A lysine near the end of a helix stands out on our target, a bacterial PIN domain-containing protein: side chains from two helices of the starting 92-residue minibinder converge on it. None of these binders has been made or tested, so every structure and every effect on binding is a prediction.

Target sequence: MKYLLDTHVILWIIGSSNLLSKKAKATIENSENKIYVSSVSLWEISLKFRLGKLSLSGMKPSQIPEILSKSNIETINLESADASTYGQLKVMHHRDPFDRMLIWQCILRKFTLISKDSKMKKYRSHGLKTLW

Starting binder: EKFKEKIPEIIIKLLEKIPDNDTFSFFNVLDLIVDFWKYFDKKDKKRLAKVLAKKIKKMNINPALLERFFKKRFKDEKDYIEVIDFKKDIYQ

In silico complex, binder last:
Amino acid sequence: MKYLLDTHVILWIIGSSNLLSKKAKATIENSENKIYVSSVSLWEISLKFRLGKLSLSGMKPSQIPEILSKSNIETINLESADASTYGQLKVMHHRDPFDRMLIWQCILRKFTLISKDSKMKKYRSHGLKTLW
Amino acid sequence: EKFKEKIPEIIIKLLEKIPDNDTFSFFNVLDLIVDFWKYFDKKDKKRLAKVLAKKIKKMNINPALLERFFKKRFKDEKDYIEVIDFKKDIYQ
Repeated sequence: MKYLLDTHVILWIIGSSNLLSKKAKATIENSENKIYVSSVSLWEISLKFRLGKLSLSGMKPSQIPEILSKSNIETINLESADASTYGQLKVMHHRDPFDRMLIWQCILRKFTLISKDSKMKKYRSHGLKTLW
Repeated sequence: EKFKEKIPEIIIKLLEKIPDNDTFSFFNVLDLIVDFWKYFDKKDKKRLAKVLAKKIKKMNINPALLERFFKKRFKDEKDYIEVIDFKKDIYQ
């Protein structure tokens, strides 16, 4: 099973596990699951860190991909096909372009999005699978 | 004393010296532990587990990251009894 972590889940897994649901925690801990993060989320983290809107407790955003990779959590790129076909996602339940791109990347790759955001369920009719 | 016999002590000292907020260095030292796993005897592995457990708790290292790290690197080891014992010493 292939999963993509939303941006908040990335922050929670590198910082604190008590914010993950029991199901999300078990899914991530299971080594048979392929767990991915998007470069889109890494960009959002780096931006918010620079703006002073989040703290990484002494860690730099540039260190996140390596830490995750050591735990067999790989990064997917923002490909030209992701970016150029983004407009085919015609529903607008989310205004945040970072969230919308993660949703689109999951739909294209048939990844299940691990997210606490209940609004993600609204995209199931468009091919999004979600877990929490 | 031969250099190989000092490797476990050096790595354990590196682990002890990691600042509490330096998660990046922590995982780099975990890689060293894996790379030099065969140089740790039973006594060394017990000491390593105690130091590692203390660091994990103090640094608040996420169990999900640790479990995936260990399974990636130890799943194919024929020494699974030692791996099972080592994990038990860490998580007790």

That lysine is the target's Lys70, met by the binder's Phe27, Asn28, Asp31, Phe69 and Arg73. The binder's fourth helix lies across the target's Ile13, Ile14, Ile28 and Ser71. Each mutant is built on, and compared with, the best design so far, which we call the template.

Q: For binding to the target, is A64G an upgrade or a downgrade?

A: A large predicted upgrade. Ala64, in the binder's fourth helix, rests against the target's Ile28 and Glu29; glycine only grazes Glu29. Meanwhile the binder's Asn60 gains backbone hydrogen bonds with the target's Ser16 and Ser17, although its Arg68 loses some contacts. Removing the methyl group may let the neighbouring loop settle closer. This mutant becomes the template.

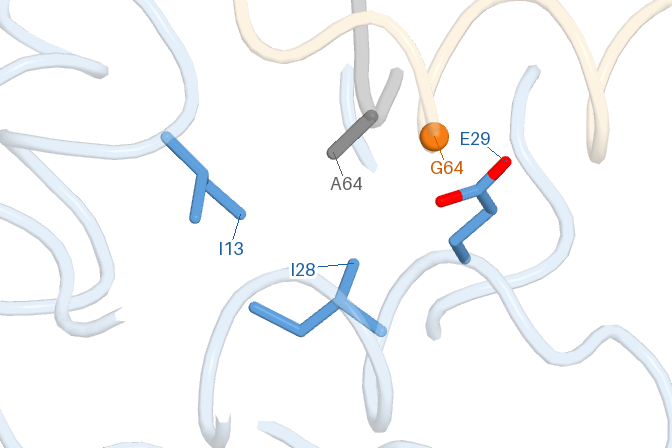
A64G beside the target's Ile13, Ile28 and Glu29, with the old side chain gray, the new one orange and target residues blue. Dashes in these pictures mark polar contacts in a single prediction; a bond that most other predictions lack is treated as absent in the text.

Q: How would you describe the impact of F24P with N28D on binding?

A: Most likely negligible, by prediction. In the binder's second helix, Pro24 keeps contact with the target's Ile67 but trades Gln63 and Glu66 for Met59. Asp28 forms a salt bridge with the target's Lys70, which asparagine only brushes. Gains and losses may cancel, and the template stays.

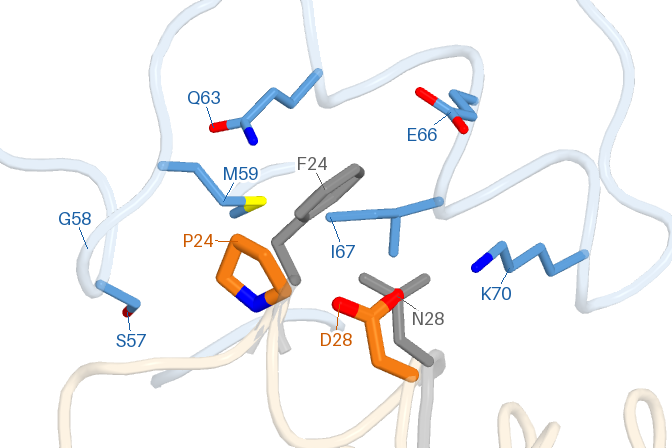
F24P and N28D with the target's Met59, Gln63, Glu66, Ile67 and Lys70.

Q: Is I56V with E67I an upgrade over the template for binding?

A: Yes, a predicted upgrade. Position 56, in the binder's third helix, makes no lasting target contact either way. The binder's Glu67, in the fourth helix, puts a negative charge beside the target's Glu29; isoleucine keeps the contact without the repulsion. That is the likelier explanation, though the replacements are not tested separately. Both enter the template.

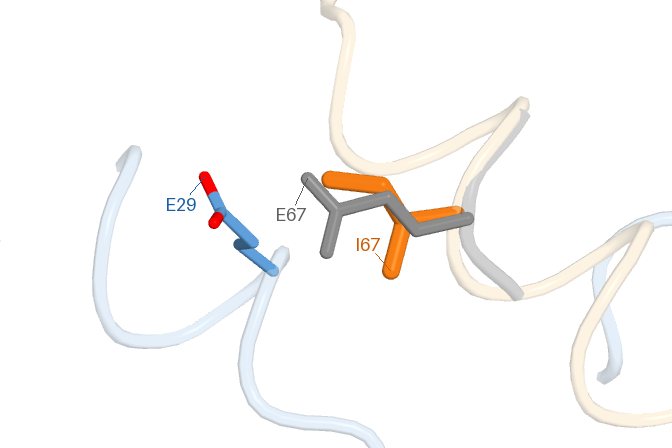
E67I beside the target's Glu29.

Q: Does I61F with N62E compromise binding relative to the template?

A: No, it is a predicted improvement. In the binder's loop, Ile61 only skims the target, whereas phenylalanine settles against the target's Ile14. Glu62 keeps asparagine's backbone hydrogen bond to the target's Ile13, loses the hydrogen bond to Ser17, and extends to Lys25 and Glu29. Broader packing may outweigh the like charge near Glu29. Both replacements are carried forward.

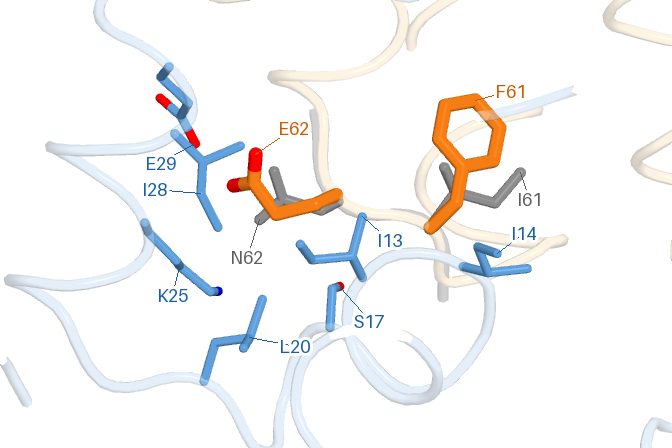
I61F and N62E with the target's Ile13, Ile14, Ser17, Lys25 and Glu29.

Q: Should K72N go into an affinity-maturation round?

A: It is optional; predicted binding seems unaffected. Lys72, in the binder's fourth helix, hydrogen-bonds to the backbone of the target's Ser69 and leans on its Asn72. The shorter asparagine does neither, so these contacts appear dispensable. The template keeps lysine.

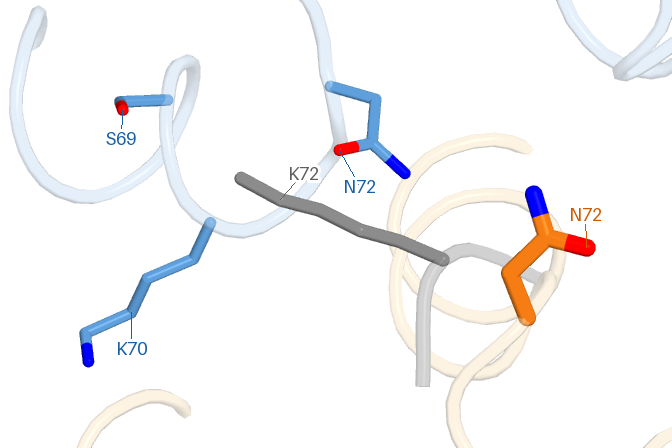
K72N near the target's Ser69, Lys70 and Asn72.

Q: Should we worry that I67Q with K71Q might wreck binding?

A: Yes, binding is predicted to worsen greatly. The binder's Gln67 still touches the target's Glu29, and its Gln71 adds a hydrogen bond to the target's Ser31, so the local contacts do not explain the drop. Losing a hydrophobic side chain at 67 may matter, but this pair cannot settle that.

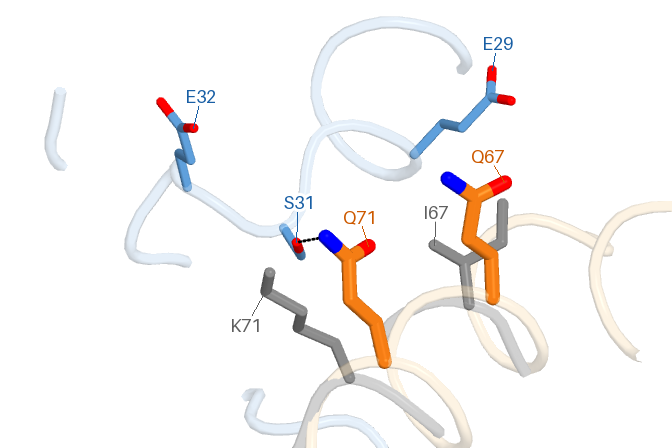
I67Q and K71Q with the target's Glu29, Ser31 and Glu32.

Q: Is F27H an upgrade or a downgrade for binding?

A: A large predicted downgrade. Phe27, in the binder's second helix, lies against the target's Ile67. Histidine touches that residue and Lys70 too, but the binder's Phe24 loses its hold on the same isoleucine. A smaller, more polar ring probably covers this hydrophobic spot poorly.

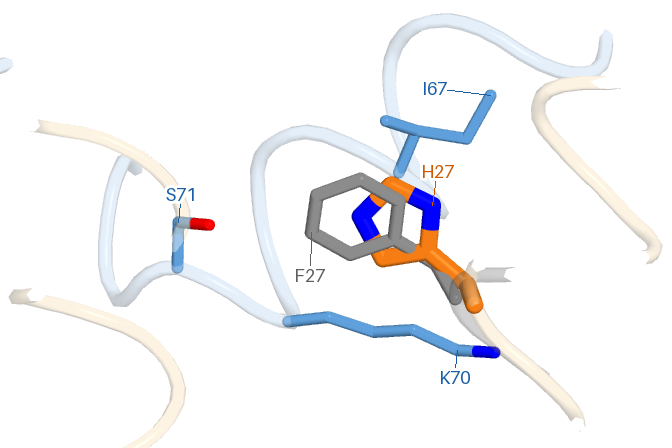
F27H with the target's Ile67, Lys70 and Ser71.

Q: What impact does F36S with F69V have on binding?

A: Most likely negative, by prediction. Neither residue at binder position 36 steadily touches the target. Val69 keeps phenylalanine's contact with the target's Lys70 and adds Ser71, while the binder's Arg73 loses its hydrogen bond to the Lys70 backbone. Removing two aromatic rings may loosen the binder's own packing; we cannot apportion the blame.

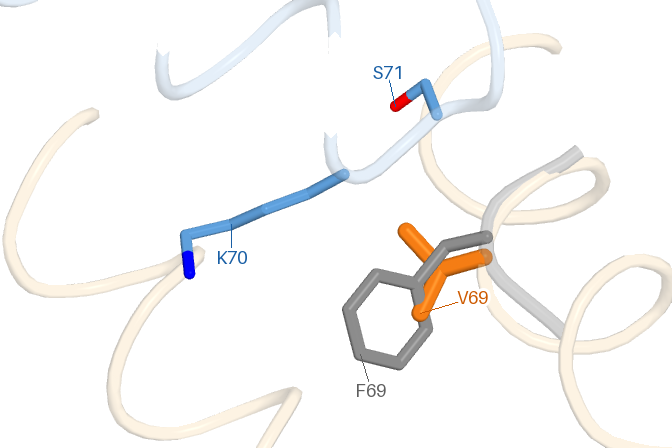
F69V beside the target's Lys70 and Ser71.

Q: Is F24L with N60S an upgrade over the template?

A: No, it is a sideways move in predicted binding. The binder's Leu24 covers the target's Gln63, Glu66 and Ile67 as phenylalanine does. In the loop, Ser60 loses asparagine's hydrogen bond to the target's Asn18 but preserves the backbone pairing with Ser16 and Ser17. That pairing may matter more than the side chain. Neither replacement is kept.

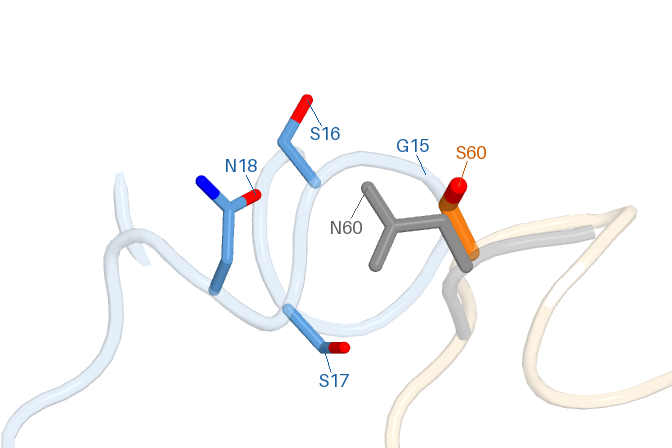
N60S with the target's Gly15, Ser16, Ser17 and Asn18.

Q: Does R68K with K71Q compromise binding?

A: Yes, severely, the prediction says. The binder's Arg68 hydrogen-bonds to the backbone of the target's Ile28, Asn30 and Asn33; lysine retains only the bond to Ile28. The binder's Gln71 scarcely reaches the target's Ser31. Arginine's broad guanidinium group can bridge carbonyls that one amine cannot, a plausible cause, although K71Q may contribute.

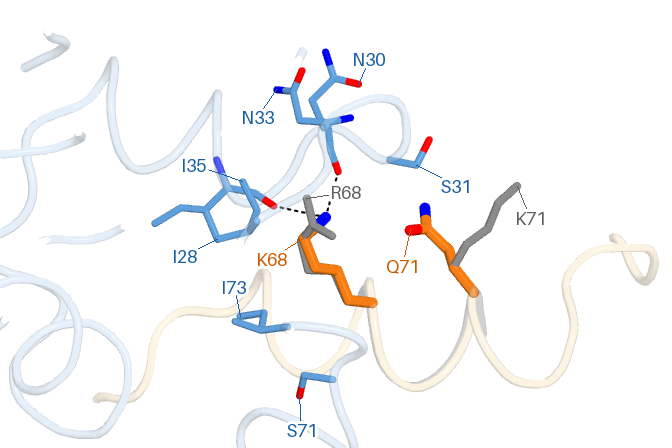
R68K and K71Q with the target's Ile28, Asn30, Ser31 and Asn33.

Q: Should R68V go into affinity maturation?

A: No; it is predicted to undermine binding. Valine touches the target's Glu29, Ser31 and Ser71, but its side chain cannot donate hydrogen bonds, and it no longer reaches Ile35 or Ile73. With position 68 changed alone, we have direct support for the binder's arginine, presumably for both its reach and its bonding.

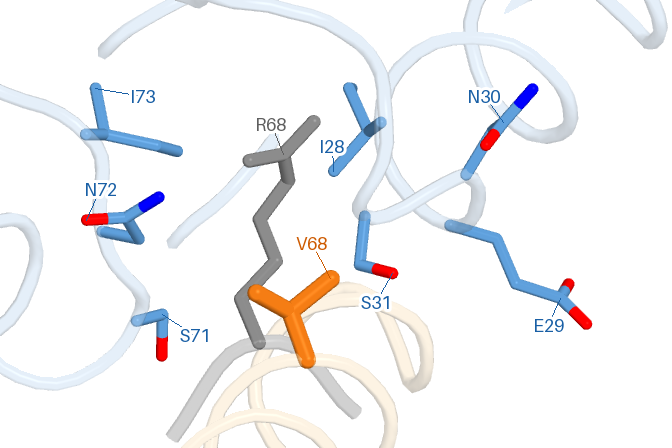
R68V with the target's Ile28, Glu29, Asn30, Ser31, Ser71 and Ile73.

Q: Need we worry that I67N might wreck binding?

A: Yes, predicted binding falls sharply. The binder's Asn67 exchanges isoleucine's packing on the target's Glu29 for a hydrogen bond, and the binder's Glu62 loses contact with the target's Ser17 and Glu29. Nonpolar contact seems worth more here than a polar bond that competes with water. Asparagine is also a poor helix former.

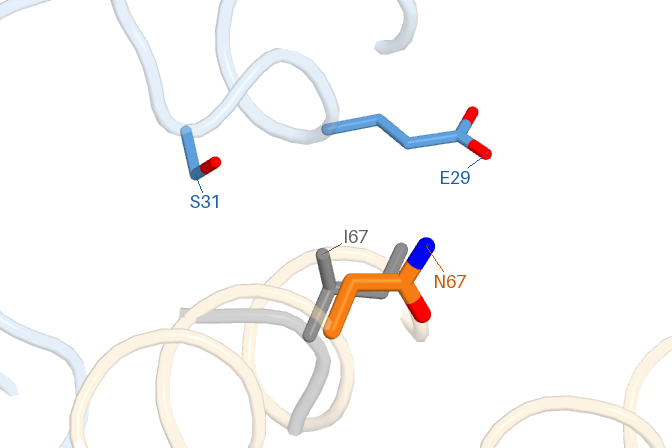
I67N near the target's Glu29 and Ser31.

Q: Is P63E with I67R an upgrade or a downgrade for binding?

A: A large predicted downgrade. Pro63, in the binder's fourth helix, just brushes the target's Glu29, and glutamate brings a like charge close to it. The binder's Arg67 could in principle pair with Glu29, yet hardly meets it. The binder's Asn60 also loses some hydrogen bonds to the target's Ser17. Either replacement could be responsible.

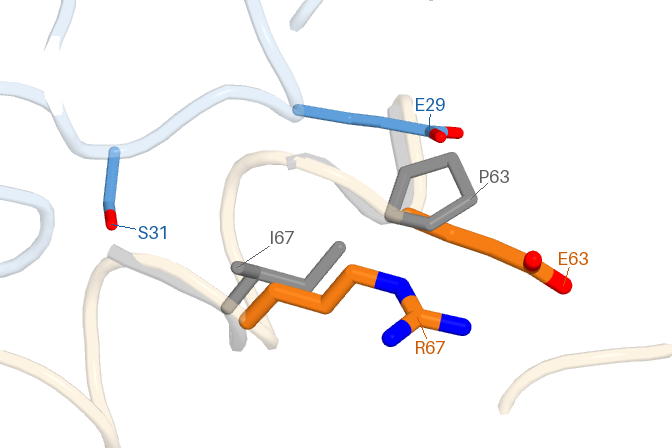
P63E and I67R near the target's Glu29 and Ser31.

Q: How would you describe the impact of F61E?

A: Strongly negative for predicted binding. The binder's Glu61 still touches the target's Ile14 and gains a backbone hydrogen bond to Ser17. However, it puts a carboxylate where a nonpolar ring meets a nonpolar side chain, and stripping water from that charge is probably costly.

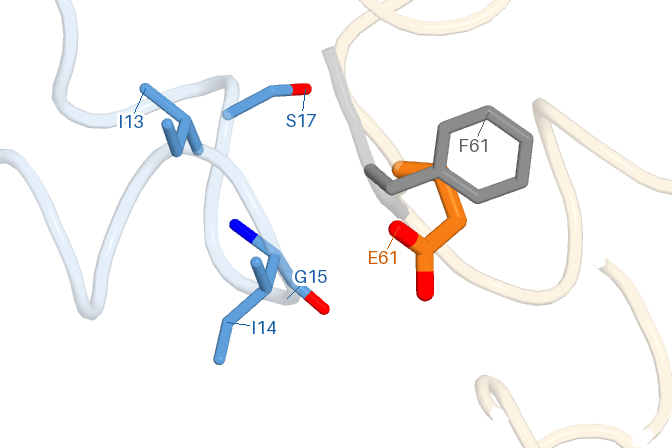
F61E with the target's Ile13, Ile14, Gly15 and Ser17.

Q: Is F24P with F61V an upgrade over the template?

A: No, the prediction is a sideways move. The binder's Pro24 again touches the target's Met59 and Ile67. Val61 only grazes the target's Ile14, though the binder's Thr23 now meets it. Set beside F61E, this suggests that staying nonpolar at 61 matters more than being aromatic. The template is unchanged.

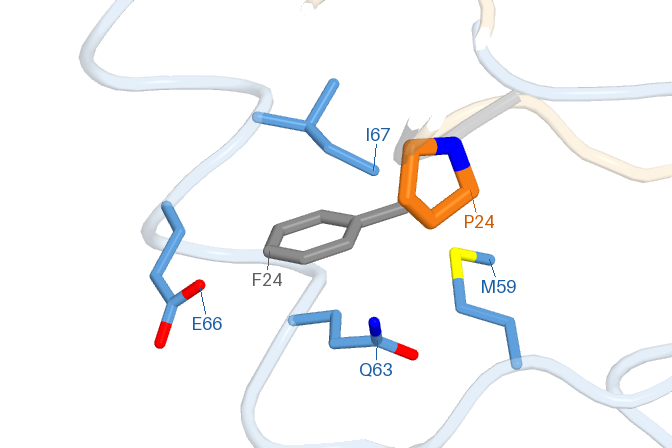
F24P with the target's Met59, Gln63, Glu66 and Ile67.

Q: Does D31Y with Y80W compromise binding?

A: Yes, predicted binding weakens. In the template, the binder's Asp31 has no lasting target contact, whereas tyrosine lies against the target's Lys70. In the binder's fifth helix, Trp80 loses tyrosine's faint touch on the target's Ser31. These small changes do not explain the loss, though the added bulk might strain the binder.

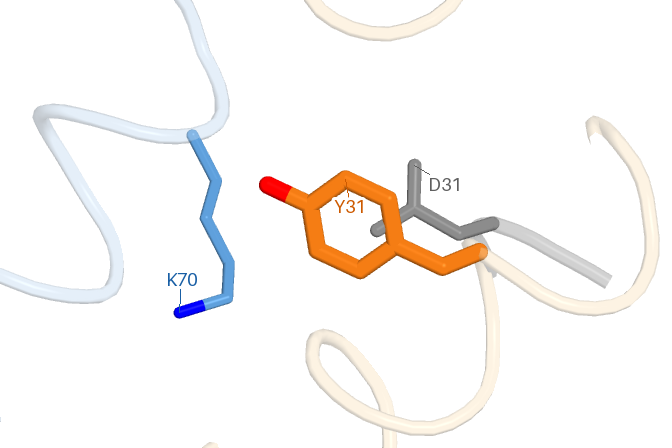
D31Y beside the target's Lys70.

Q: Should Y91K go into affinity maturation?

A: It is optional; predicted binding is about the same. Tyr91, in the binder's fifth helix, hydrogen-bonds to the target's Glu29. Lysine forms no steady contact despite its complementary charge, so the original bond appears to contribute little. The template keeps tyrosine.

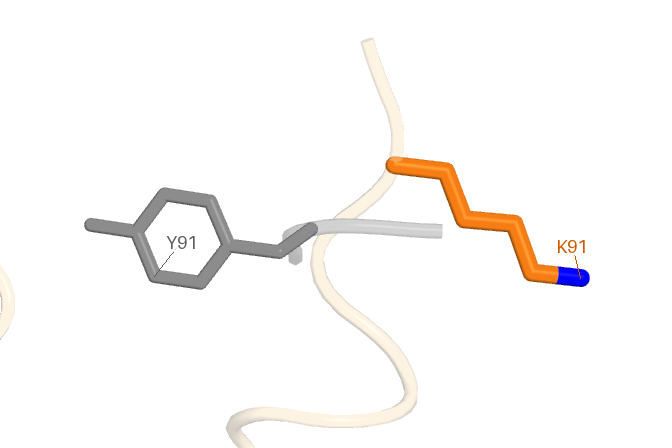
Y91K, with the old binder laid onto the new pose and no target residue close enough to draw.

Q: Should we worry that E62L might wreck binding?

A: Somewhat, since binding is predicted to worsen. The binder's Leu62 keeps the backbone bond to the target's Ile13 and most of the packing, swapping Glu29 for Ile28. Removing a like charge might be expected to help, but glutamate may suit this partly polar spot beside the target's Lys25, even without a modelled salt bridge.

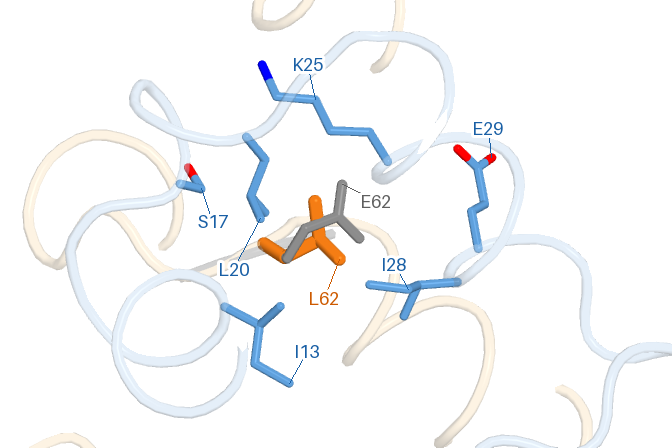
E62L with the target's Ile13, Ser17, Leu20, Lys25, Ile28 and Glu29.

Q: Is K72F with Y80W an upgrade or a downgrade for binding?

A: A predicted downgrade. The binder's Phe72 rests on the target's Lys70 and Asn72 but loses the hydrogen bond to the Ser69 backbone, and Trp80 has no steady target contact. K72N sheds that bond harmlessly, so ring bulk or the binder's weakened Asn60 contacts are likelier causes. Y80W appears in two weaker mutants, but never alone.

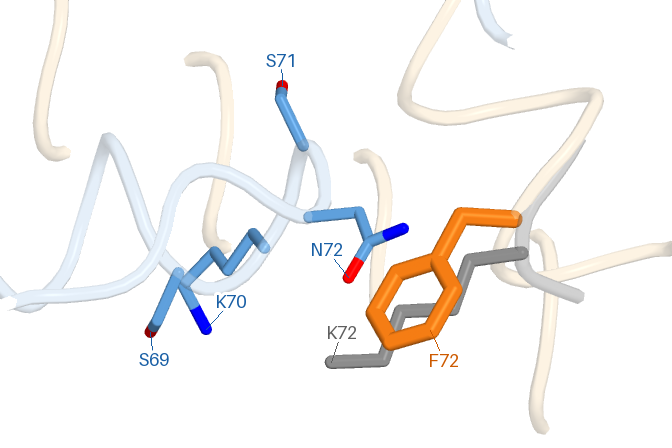
K72F with the target's Ser69, Lys70, Ser71 and Asn72.

The best design overall carries I56V, I61F, N62E, A64G and E67I. It is predicted to bind far better than the starting binder, with a confidently modelled interface.

Final binder: EKFKEKIPEIIIKLLEKIPDNDTFSFFNVLDLIVDFWKYFDKKDKKRLAKVLAKKVKKMNFEPGLLIRFFKKRFKDEKDYIEVIDFKKDIYQ

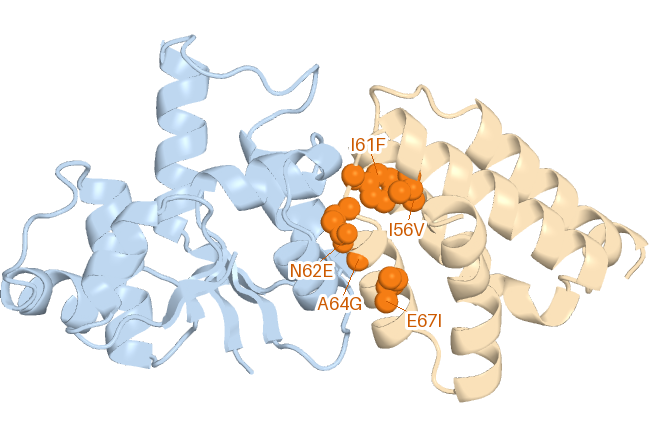
The final complex, with the target pale blue, the binder pale orange and side chains that differ from the start as orange spheres.

So what does this target want? The predictions favor a binder loop lying close along the target's Ile13 to Ser17, with backbone hydrogen bonds from positions 60 and 62, a nonpolar side chain at 61, glutamate over leucine at 62, and glycine over alanine at 64. In the binder's fourth helix they favor isoleucine at 67, against the target's Glu29, and arginine at 68, bonded to the backbone of the target's Ile28, Asn30 and Asn33. The binder's Phe27 is best left covering the target's Ile67. The binder's Leu65 also sits in the interface, on the target's Ile13 and Ser71, but is never varied.

Binder positions 24 and 91 appear more forgiving, as do serine at 60 and asparagine at 72. The predictions argue against a negative charge at 61, histidine at 27, polar side chains at 67 and giving up arginine at 68. Nor do they reliably reward extra polar contacts: salt bridges to the target's prominent Lys70 turn up repeatedly in mutants that fare no better than the template.